Mutating a minibinder against an OGFr domain protein

The target was an opioid growth factor receptor (OGFr) conserved domain-containing protein from Euteleosteomorpha: MEEDCVFDYDSTWDTESDGDDPAGESQARRNIRAAKDMQNYRRGYPNLTDDECSEDKMNNLQFYLNKFPSAPDDVYIDSFLKEWKNDYKRLERVHSYIQWLFPLREPGVNYMASELTKKEIEKNVDAKRRLVESYELMLGFYGIRLVNKETGEVMRADNWKERFGNLENMHNNLRITRILKSLGELGFEHYQAPLVRFFLEETLVKKTLSSVKRSVLDYFLFAVLDKQKRQELVRFAYLNFEPKDKFVWCPRKILKQFKKAEKRPDTVGNEDGKDEVCSQGKIPQIYDNANLNC

The starting binder had 83 residues: MISFDELKRLFFDFISDVDYSPLSQLANESLDDDDDVDAFMRLLRRKRAGESFDNLSPRERRVIRKMSRIIARNFPSFREALR

The predicted pose of the binder on its target:
């Protein structure tokens, strides 16, 4: 049965089969490289040789236990969380810490940081606490506050205006992509959708963070492992994206469903002509000021 | 002001020290021309394969200059190395 395209927003769609509308469209550009990168992440990087249970290179776990320092910075995590918190110039300038705070399995150069697994985080209360504190530290650096540690809900921090200016530097978008990926790999996937929703609102609705808009749509959105949450976020992005004909972040089959759902029945209650009936039931009496005590 | 040969050395040192995925995202989001993205990703793969860069095409030289400006704008450590 062909149900694959209804519930899977992570596949790249076939643009050659749908590219037959030259009159109505400037060429919508699909970022196939971004889609492929994020699909590999969601699938666990299937081309890596994976030793999840055998290799006990626990440097990153020992770092999270405050028993091993980062490299090359030579900083223990408790010292980092205390001394670098609010030191925004240092957080901006130094890049190496992000791999220790938010480890990933990725193809690439050999690094000192080792992998930290979901199973090890689940076993250790102190490691969980430090991961949440690391997340809060980075959110604060970006002008965001974690409102609820259970749900992952976030909101603007008091200093958001100043800190959003920092997100004009592209390397911070790279860090946020890593943070989202790492949260998913370490068992904190419930933090992903609230953060992505925050960025979608700030870029598409409030328009206070336009420098991040491309990364939100190409990368952050597709880091969300929960398929249902990812689908809801794609729909939210579509509903708030302008112009609609340039929206390219879902399969065409799903996009057609979104377009059908936008069609609304007209309210035809006043079509009986110009009669007096329409004038009587429309007064908003609750705004009569004295009705609600009140 | 630095020579192209010195820029080339700093550029290749930098891309050797950064993970593949961040460099891919940076190029993909910073370069307007798909051919420039392809050229950058080819340079990255060749560097990781241990190749020499004694003979660079005009496009490769342009991409190194473009990406170096983008990297300097976004990575203070590279910006400091350019001084």
């Amino acid at each position: 049965m062909e149900e694959d395209c209804v519930f899977d927003y992570d596949s790249t769609w076939d643009t050659e089969s749908d590219g037959d509308d030259p009159a109505g469209e400037s060429q919508a550009r699909r970022n196939i490289r971004a889609a492929k990168d994020m699909q590999n992440y969601r699938r666990g990087y299937p081309n890596l040789t994976d030793d999840e249970c055998s290799e006990d290179k626990m440097n990153n776990l020992q770092f999270y236990l405050n028993k091993f320092p980062s490299a090359p910075d030579d900083v223990y995590i408790d010292s980092f969380l205390k001394e670098w918190k609010n030191d925004y110039k240092r957080l901006e300038r130094v890049h190496s810490y992000i791999q220790w705070l938010f480890p990933l399995r990725e193809p690439g150069v050999n690094y000192m940081a080792s992998e930290l697994t979901k199973k090890e985080i689940e076993k250790n209360v102190d490691a969980k606490r430090r991961l949440v504190e690391s997340y809060e530290l980075m959110l604060g650096f970006y002008g965001i506050r974690l409102v609820n540690k259970e749900t992952g809900e976030v909101m603007r921090a008091d200093n958001w205006k100043e800190r959003f200016g920092n997100l004009e530097n592209m390397h911070n978008n790279l860090r946020i992509t890593r943070i989202l990926k790492s949260l998913g790999e370490l068992g904190f996937e419930h933090y992903q959708a609230p953060l992505v929703r925050f960025f979608l609102e700030e870029t598409l609705v409030k328009k206070t963070l336009s420098s991040v808009k491309r990364s939100v749509l190409d990368y952050f959105l597709f880091a969300v492992l929960d398929k249902q949450k990812r689908q809801e976020l794609v729909r939210f992005a579509y509903l708030n994206f302008e112009p609609k004909d340039k929206f390219v972040w879902c399969p065409r089959k799903i996009l057609k469903q979104f377009k059908k759902a936008e069609k609304r029945p007209d309210t035809v209650g006043n079509e009986d002509g110009k009669d007096e009936v329409c004038s009587q039931g429309k007064i908003p009496q609750i705004y009569d000021n004295a009705n609600l005590n009140c | 002001m630095i020579s192209f040969d010195e820029l080339k050395r700093l550029f290749f040192d930098f891309i050797s020290d950064v993970d593949y995925s961040p460099l891919s995202q940076l190029a993909n989001e910073s370069l307007d021309d798909d051919d420039d993205v392809d050229a950058f990703m080819r340079l990255l793969r060749r560097k990781r394969a241990g190749e020499s860069f004694d003979n660079l095409s005009p496009r490769e030289r342009r991409v190194i200059r473009k990406m170096s400006r983008i990297i300097a704008r976004n990575f203070p450590s590279f910006r400091e190395a350019l001084r």

The target's site combined a loop, Glu106 to Tyr111, with helices bearing Arg33, His95, Met170, Leu174, Arg178 and Tyr219. The binder met it mainly through helix 2. All structures and binding outcomes here were computed predictions, not measurements. Each design was made from the best binder so far, called the baseline, and compared with it.

1. S21D changed a helix 2 serine that hydrogen-bonded to the target's Glu106 and Lys181. The mutation left the predicted stability of the complex about the same and was not kept. Asp21 formed a salt bridge with Lys181 but sat near the negative Glu106, so attraction and repulsion may have cancelled.

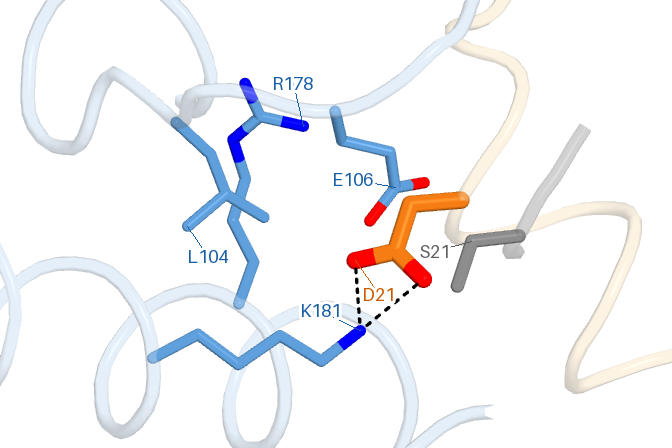
S21D, with the old side chain gray, the new one orange, and target residues Leu104, Glu106, Arg178 and Lys181 blue. The close-ups each come from a single predicted structure, whose polar contacts are dashed; the text follows the consensus of the predictions, so the two can differ.

2. D38P replaced a helix 3 aspartate that formed a salt bridge with target Arg33. The prediction was a probable wash, and the baseline stood. Pro38 rested against Arg33, while binder Asp34 gained a backbone hydrogen bond to it, perhaps making up for the lost charge pair.

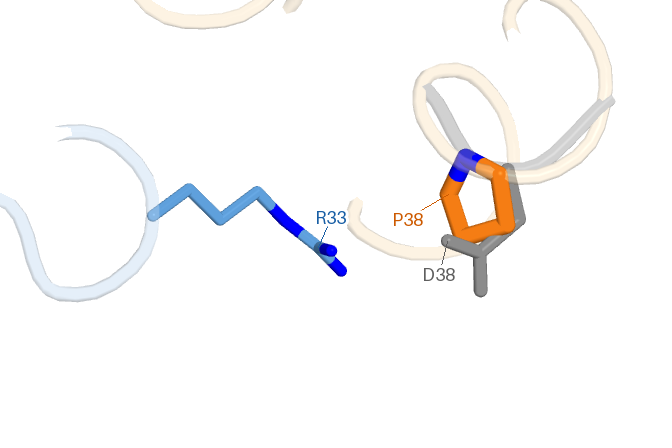
D38P beside target Arg33, with the old binder laid onto the new pose.

3. L26A, R48Y and F75Y came together. Leu26 had lain against target Met170 and Leu174, Arg48 had grazed target Gly108 and Val109, and Phe75 had contacted target His95 and His171. Predicted binding fell relative to the baseline, and the mutations were dropped. No reliable pose emerged, so lost nonpolar packing at position 26 was only one possible cause.

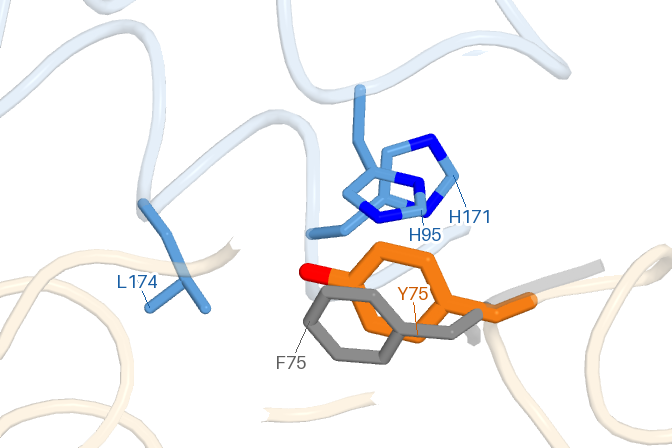
F75Y with target His95, His171 and Leu174.

4. S16I, S30D and F75M altered two serines that brushed target Val109 and Met170, respectively, and the phenylalanine against the target's histidine pair. The predicted consequence for complex formation was a large loss, and none was kept. The binder could not be placed with confidence. Both substitutions of Phe75 had now accompanied losses, suggesting that its ring mattered, though neither was tested alone.

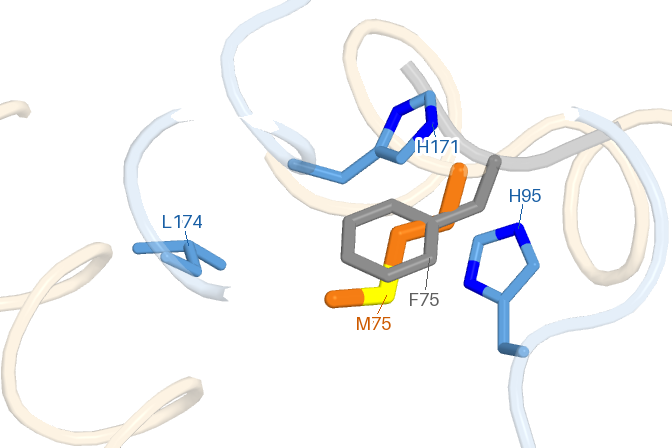
F75M with target His95, His171 and Leu174.

5. N28E replaced a helix 2 asparagine that hydrogen-bonded to target Tyr219 and, through its backbone, to target Arg214. This single mutation was predicted to destabilize the complex greatly and was discarded. There was no trustworthy pose to inspect, but a longer, charged side chain plausibly fitted poorly where a small neutral amide had served.

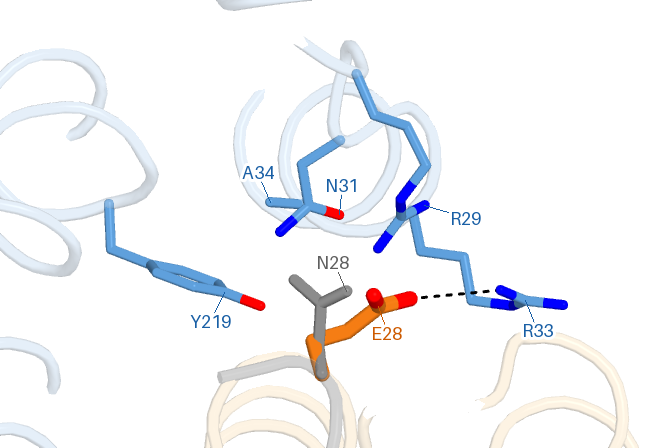
N28E among target residues including Asn31, Arg33 and Tyr219.

6. D17Q and P22E changed a helix 1 aspartate without a steady target contact and a helix 2 proline resting on target Leu174. The pair was a predicted improvement and became the baseline. Gln17 made a backbone hydrogen bond to target Gln99, and Glu22 kept the Leu174 contact. Either mutation could have been responsible.

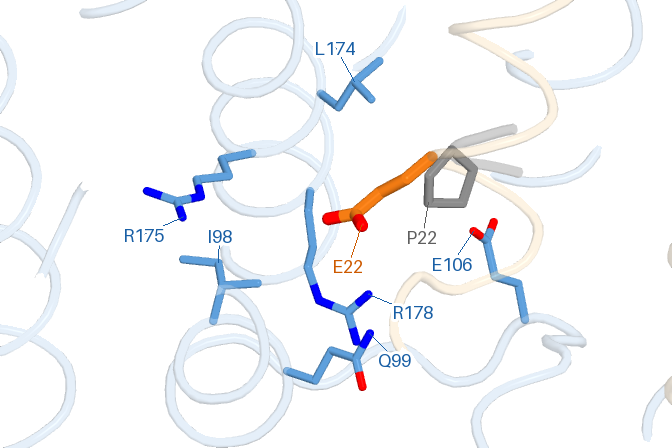
P22E with target residues including Gln99, Leu174 and Arg178.

7. V18L, Y20F and N74H followed. Val18 had skimmed target Gln99 and Val109, Tyr20 had lain on target Pro107 and Gly108, and Asn74 had hydrogen-bonded to target Met170 and His171. Modelled binding showed a gain over the baseline, and all three were carried forward. Leu18 reached target His95, Phe20 extended its packing to Val109, and His74 stayed against Met170 and His171. Broader nonpolar contact was a likely reason, though no mutation was isolated.

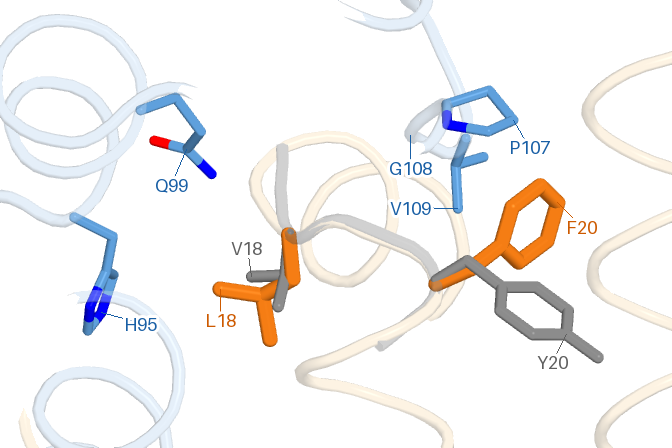
Y20F and V18L with target His95, Gln99 and Pro107 to Val109.

8. F20M and D34F replaced the ring lying along target Pro107 to Val109 and a helix 3 aspartate paired with target Arg29. They made little predicted difference to complex formation and were set aside. Met20 retained only Val109, and Phe34 found no steady partner. New contacts elsewhere, including binder Asn28 against target Asn31, may have compensated.

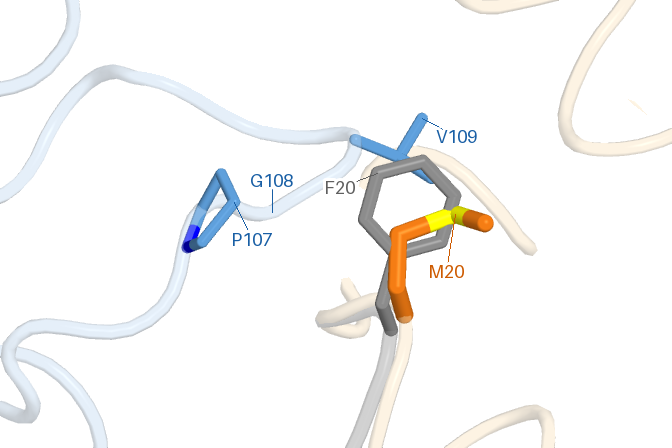
F20M with target Pro107, Gly108 and Val109.

9. F14M, L18Q and F20I changed two residues touching target His95, along with the same ring on the target loop. Computed stability stayed about level, so the baseline remained. Met14 made no steady contact, but Gln18 and Ile20 formed backbone-to-backbone hydrogen bonds with target Val109 and Pro107, respectively. These perhaps offset the lost packing.

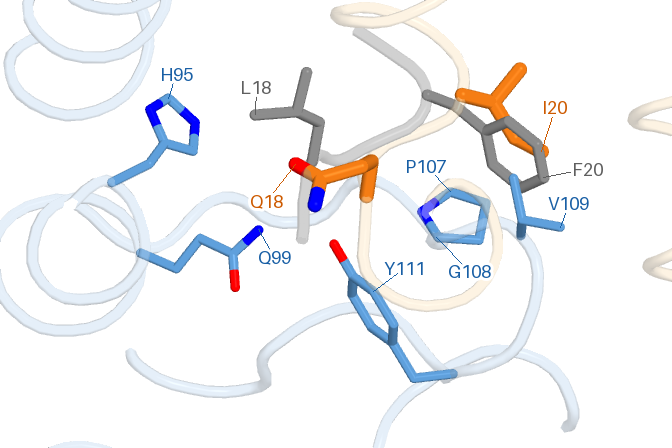
F20I and L18Q with target residues including His95, Pro107 and Val109.

10. E29M replaced a helix 2 glutamate that touched target Met170 and Tyr219, hydrogen-bonded to target Ser215 and lay near the like charge of target Asp218. It was predicted to be a wash and was not adopted. Met29 kept the packing and added target Arg214. Relief from repulsion may have balanced the loss of the Ser215 bond.

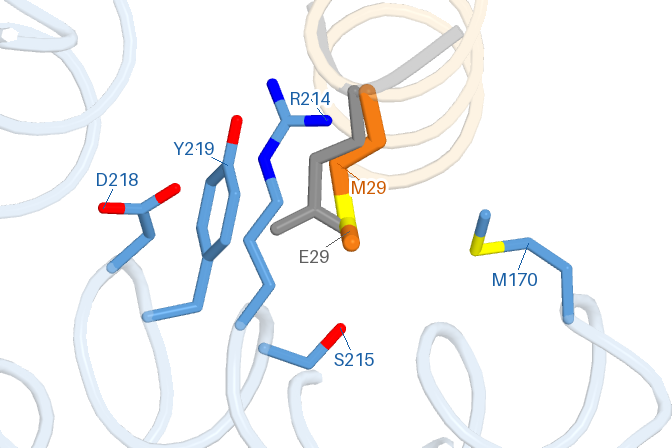
E29M with target Met170, Arg214, Ser215, Asp218 and Tyr219.

11. D19V changed an aspartate in the loop before helix 2 that formed a salt bridge with target Arg178. Predicted binding rose above the baseline, and this design took its place. Val19 nestled against target Glu106 and Pro107, binder Phe20 gained a backbone hydrogen bond with Pro107, and binder Ile15 reached target Val109. Removing a negative charge near Glu106 probably let the binder settle against the loop, outweighing the salt bridge.

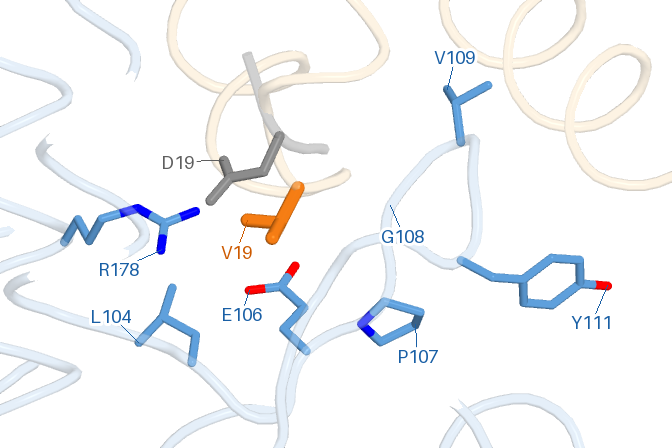
D19V with target residues including Glu106, Pro107 and Arg178.

12. V19D and E22T altered that valine, on target Glu106 and Pro107, and the glutamate on target Leu174, which by now also paired with target Arg178. The modelled complex was greatly destabilized, and both were rejected. Asp19 took over the Arg178 salt bridge but sat near Glu106, while Thr22 kept only Leu174. Repulsion and lost packing probably both contributed.

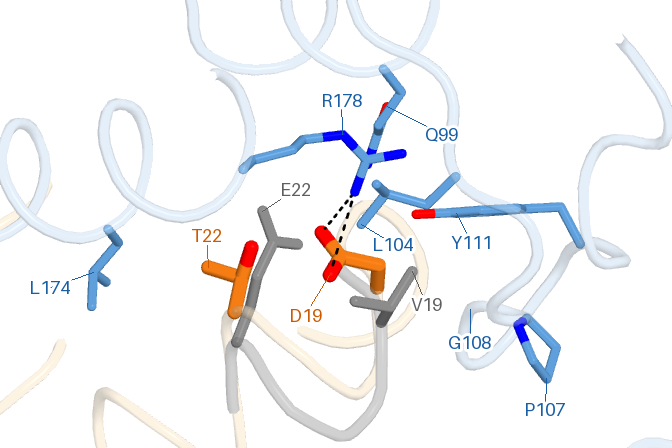
V19D and E22T with target residues including Pro107, Leu174 and Arg178.

13. E29M was tried on the newer baseline, where Glu29 still touched target Met170 and bonded to target Ser215 near Asp218. Again the prediction was a probable wash, and the glutamate stayed. Met29 touched only Met170, suggesting that the glutamate's polar interactions brought little net benefit.

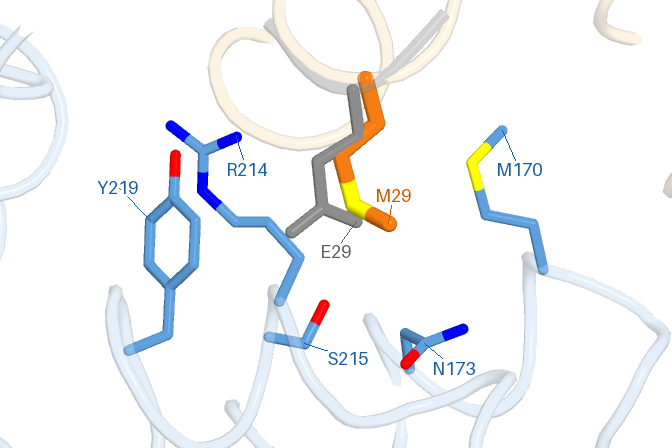
E29M with target residues including Met170, Ser215 and Tyr219.

14. V19D and R48A removed the valine on the target loop and a helix 3 arginine. That arginine now paired with target Glu52, hydrogen-bonded to the backbone of target Gly108 and lay against target Val109 and Tyr111. Expected binding fell below the baseline, which was retained. Asp19 again traded loop packing for target Arg178, and Ala48 made only a backbone hydrogen bond to Tyr111. Either could have loosened the hold on the loop.

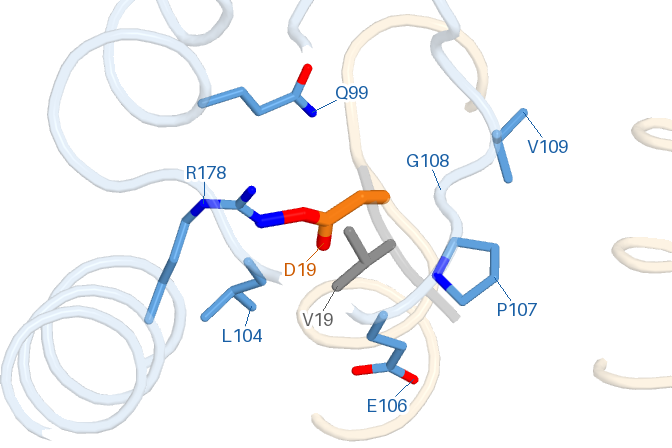
V19D with target residues including Glu106, Val109 and Arg178.

15. I15V, S24R and R48A changed the isoleucine on target Val109, a helix 2 serine hydrogen-bonded to target Asp37, and the arginine spanning target Glu52 and the loop. The computed effect on complex formation was a loss, so none was kept. Arg24 formed salt bridges with target Asp37 and Glu106, but Val15 scarcely reached Val109 and Ala48 touched nothing beyond that residue. The new charge pairs apparently did not repay the lost contacts.

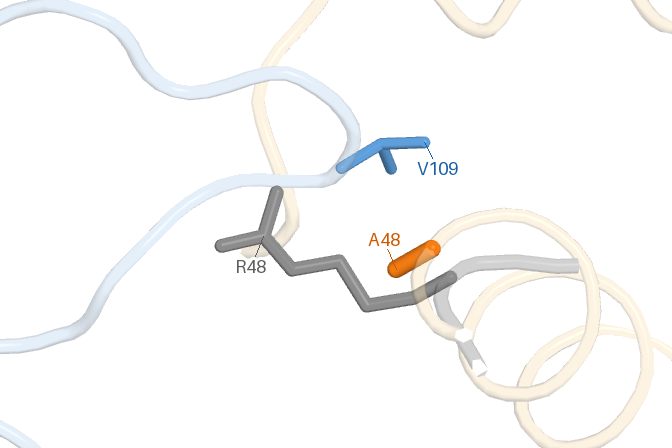
R48A beside target Val109, with the old binder laid onto the new pose.

16. S16A, V19D and S57T changed a serine grazing target Asn110, the valine on target Glu106 and Pro107, and a loop serine with no steady target contact. They were predicted to destabilize the complex and were dropped. Ala16 made only glancing contact and Thr57 nothing steady, while Asp19 once more exchanged loop packing for target Arg178. V19D, common to three losing designs, was the likeliest cause.

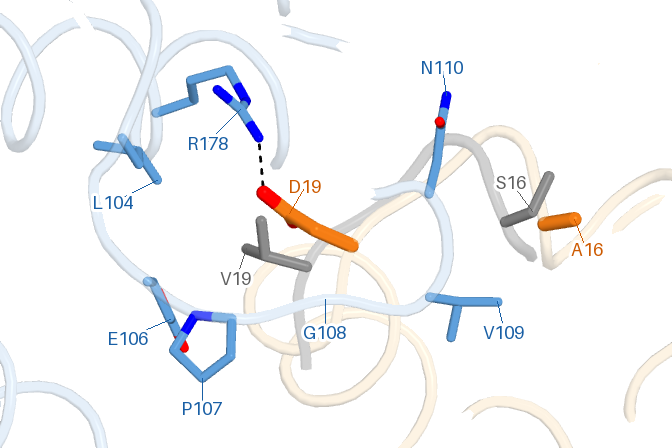
V19D and S16A with target residues including Glu106, Asn110 and Arg178.

The best binder overall was design 11, which carried D17Q, V18L, D19V, Y20F, P22E and N74H and was predicted to bind far better than the start: MISFDELKRLFFDFISQLVFSELSQLANESLDDDDDVDAFMRLLRRKRAGESFDNLSPRERRVIRKMSRIIARHFPSFREALR

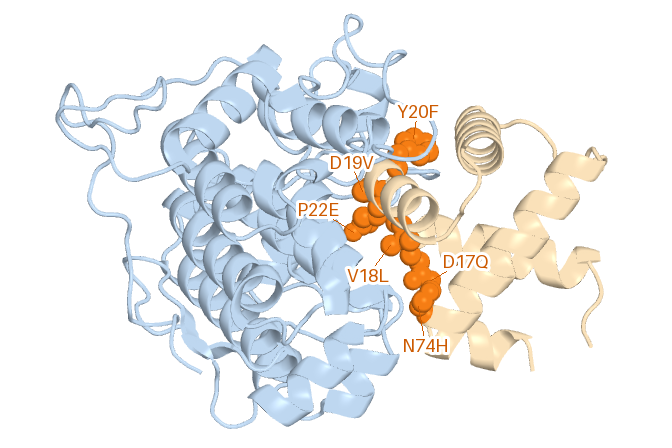
The whole final complex, with the target pale blue, the binder pale orange and side chains that differ from the start as orange spheres.

The predictions favored a binder that covered the target's Glu106 to Val109 stretch with nonpolar side chains. Valine at binder position 19 had the clearest support, as the only gain traced to a single mutation. Binder Ile15 and Phe20 lay on the same loop, with Leu18 on target His95, although other residues at 18 and 20 were tolerated in combination. The long, positive binder Arg48 linked the loop to target Glu52. Every design replacing it fared worse, though always alongside other mutations.

Along binder helix 2, the favored pattern was a glutamate at 22 to pair with target Arg178, Gln25 and Leu26 against target Leu174, and a small neutral amide at 28. Binder Phe75 supplied a ring against target His95 and His171. Positions 21, 29 and 38 accepted the substitutions tried without predicted benefit. The predictions argued most directly against glutamate at 28 and aspartate at 19, and more tentatively against trimming Arg48 or replacing Phe75. Near the target's Glu106, they favored close packing on the loop over an added salt bridge.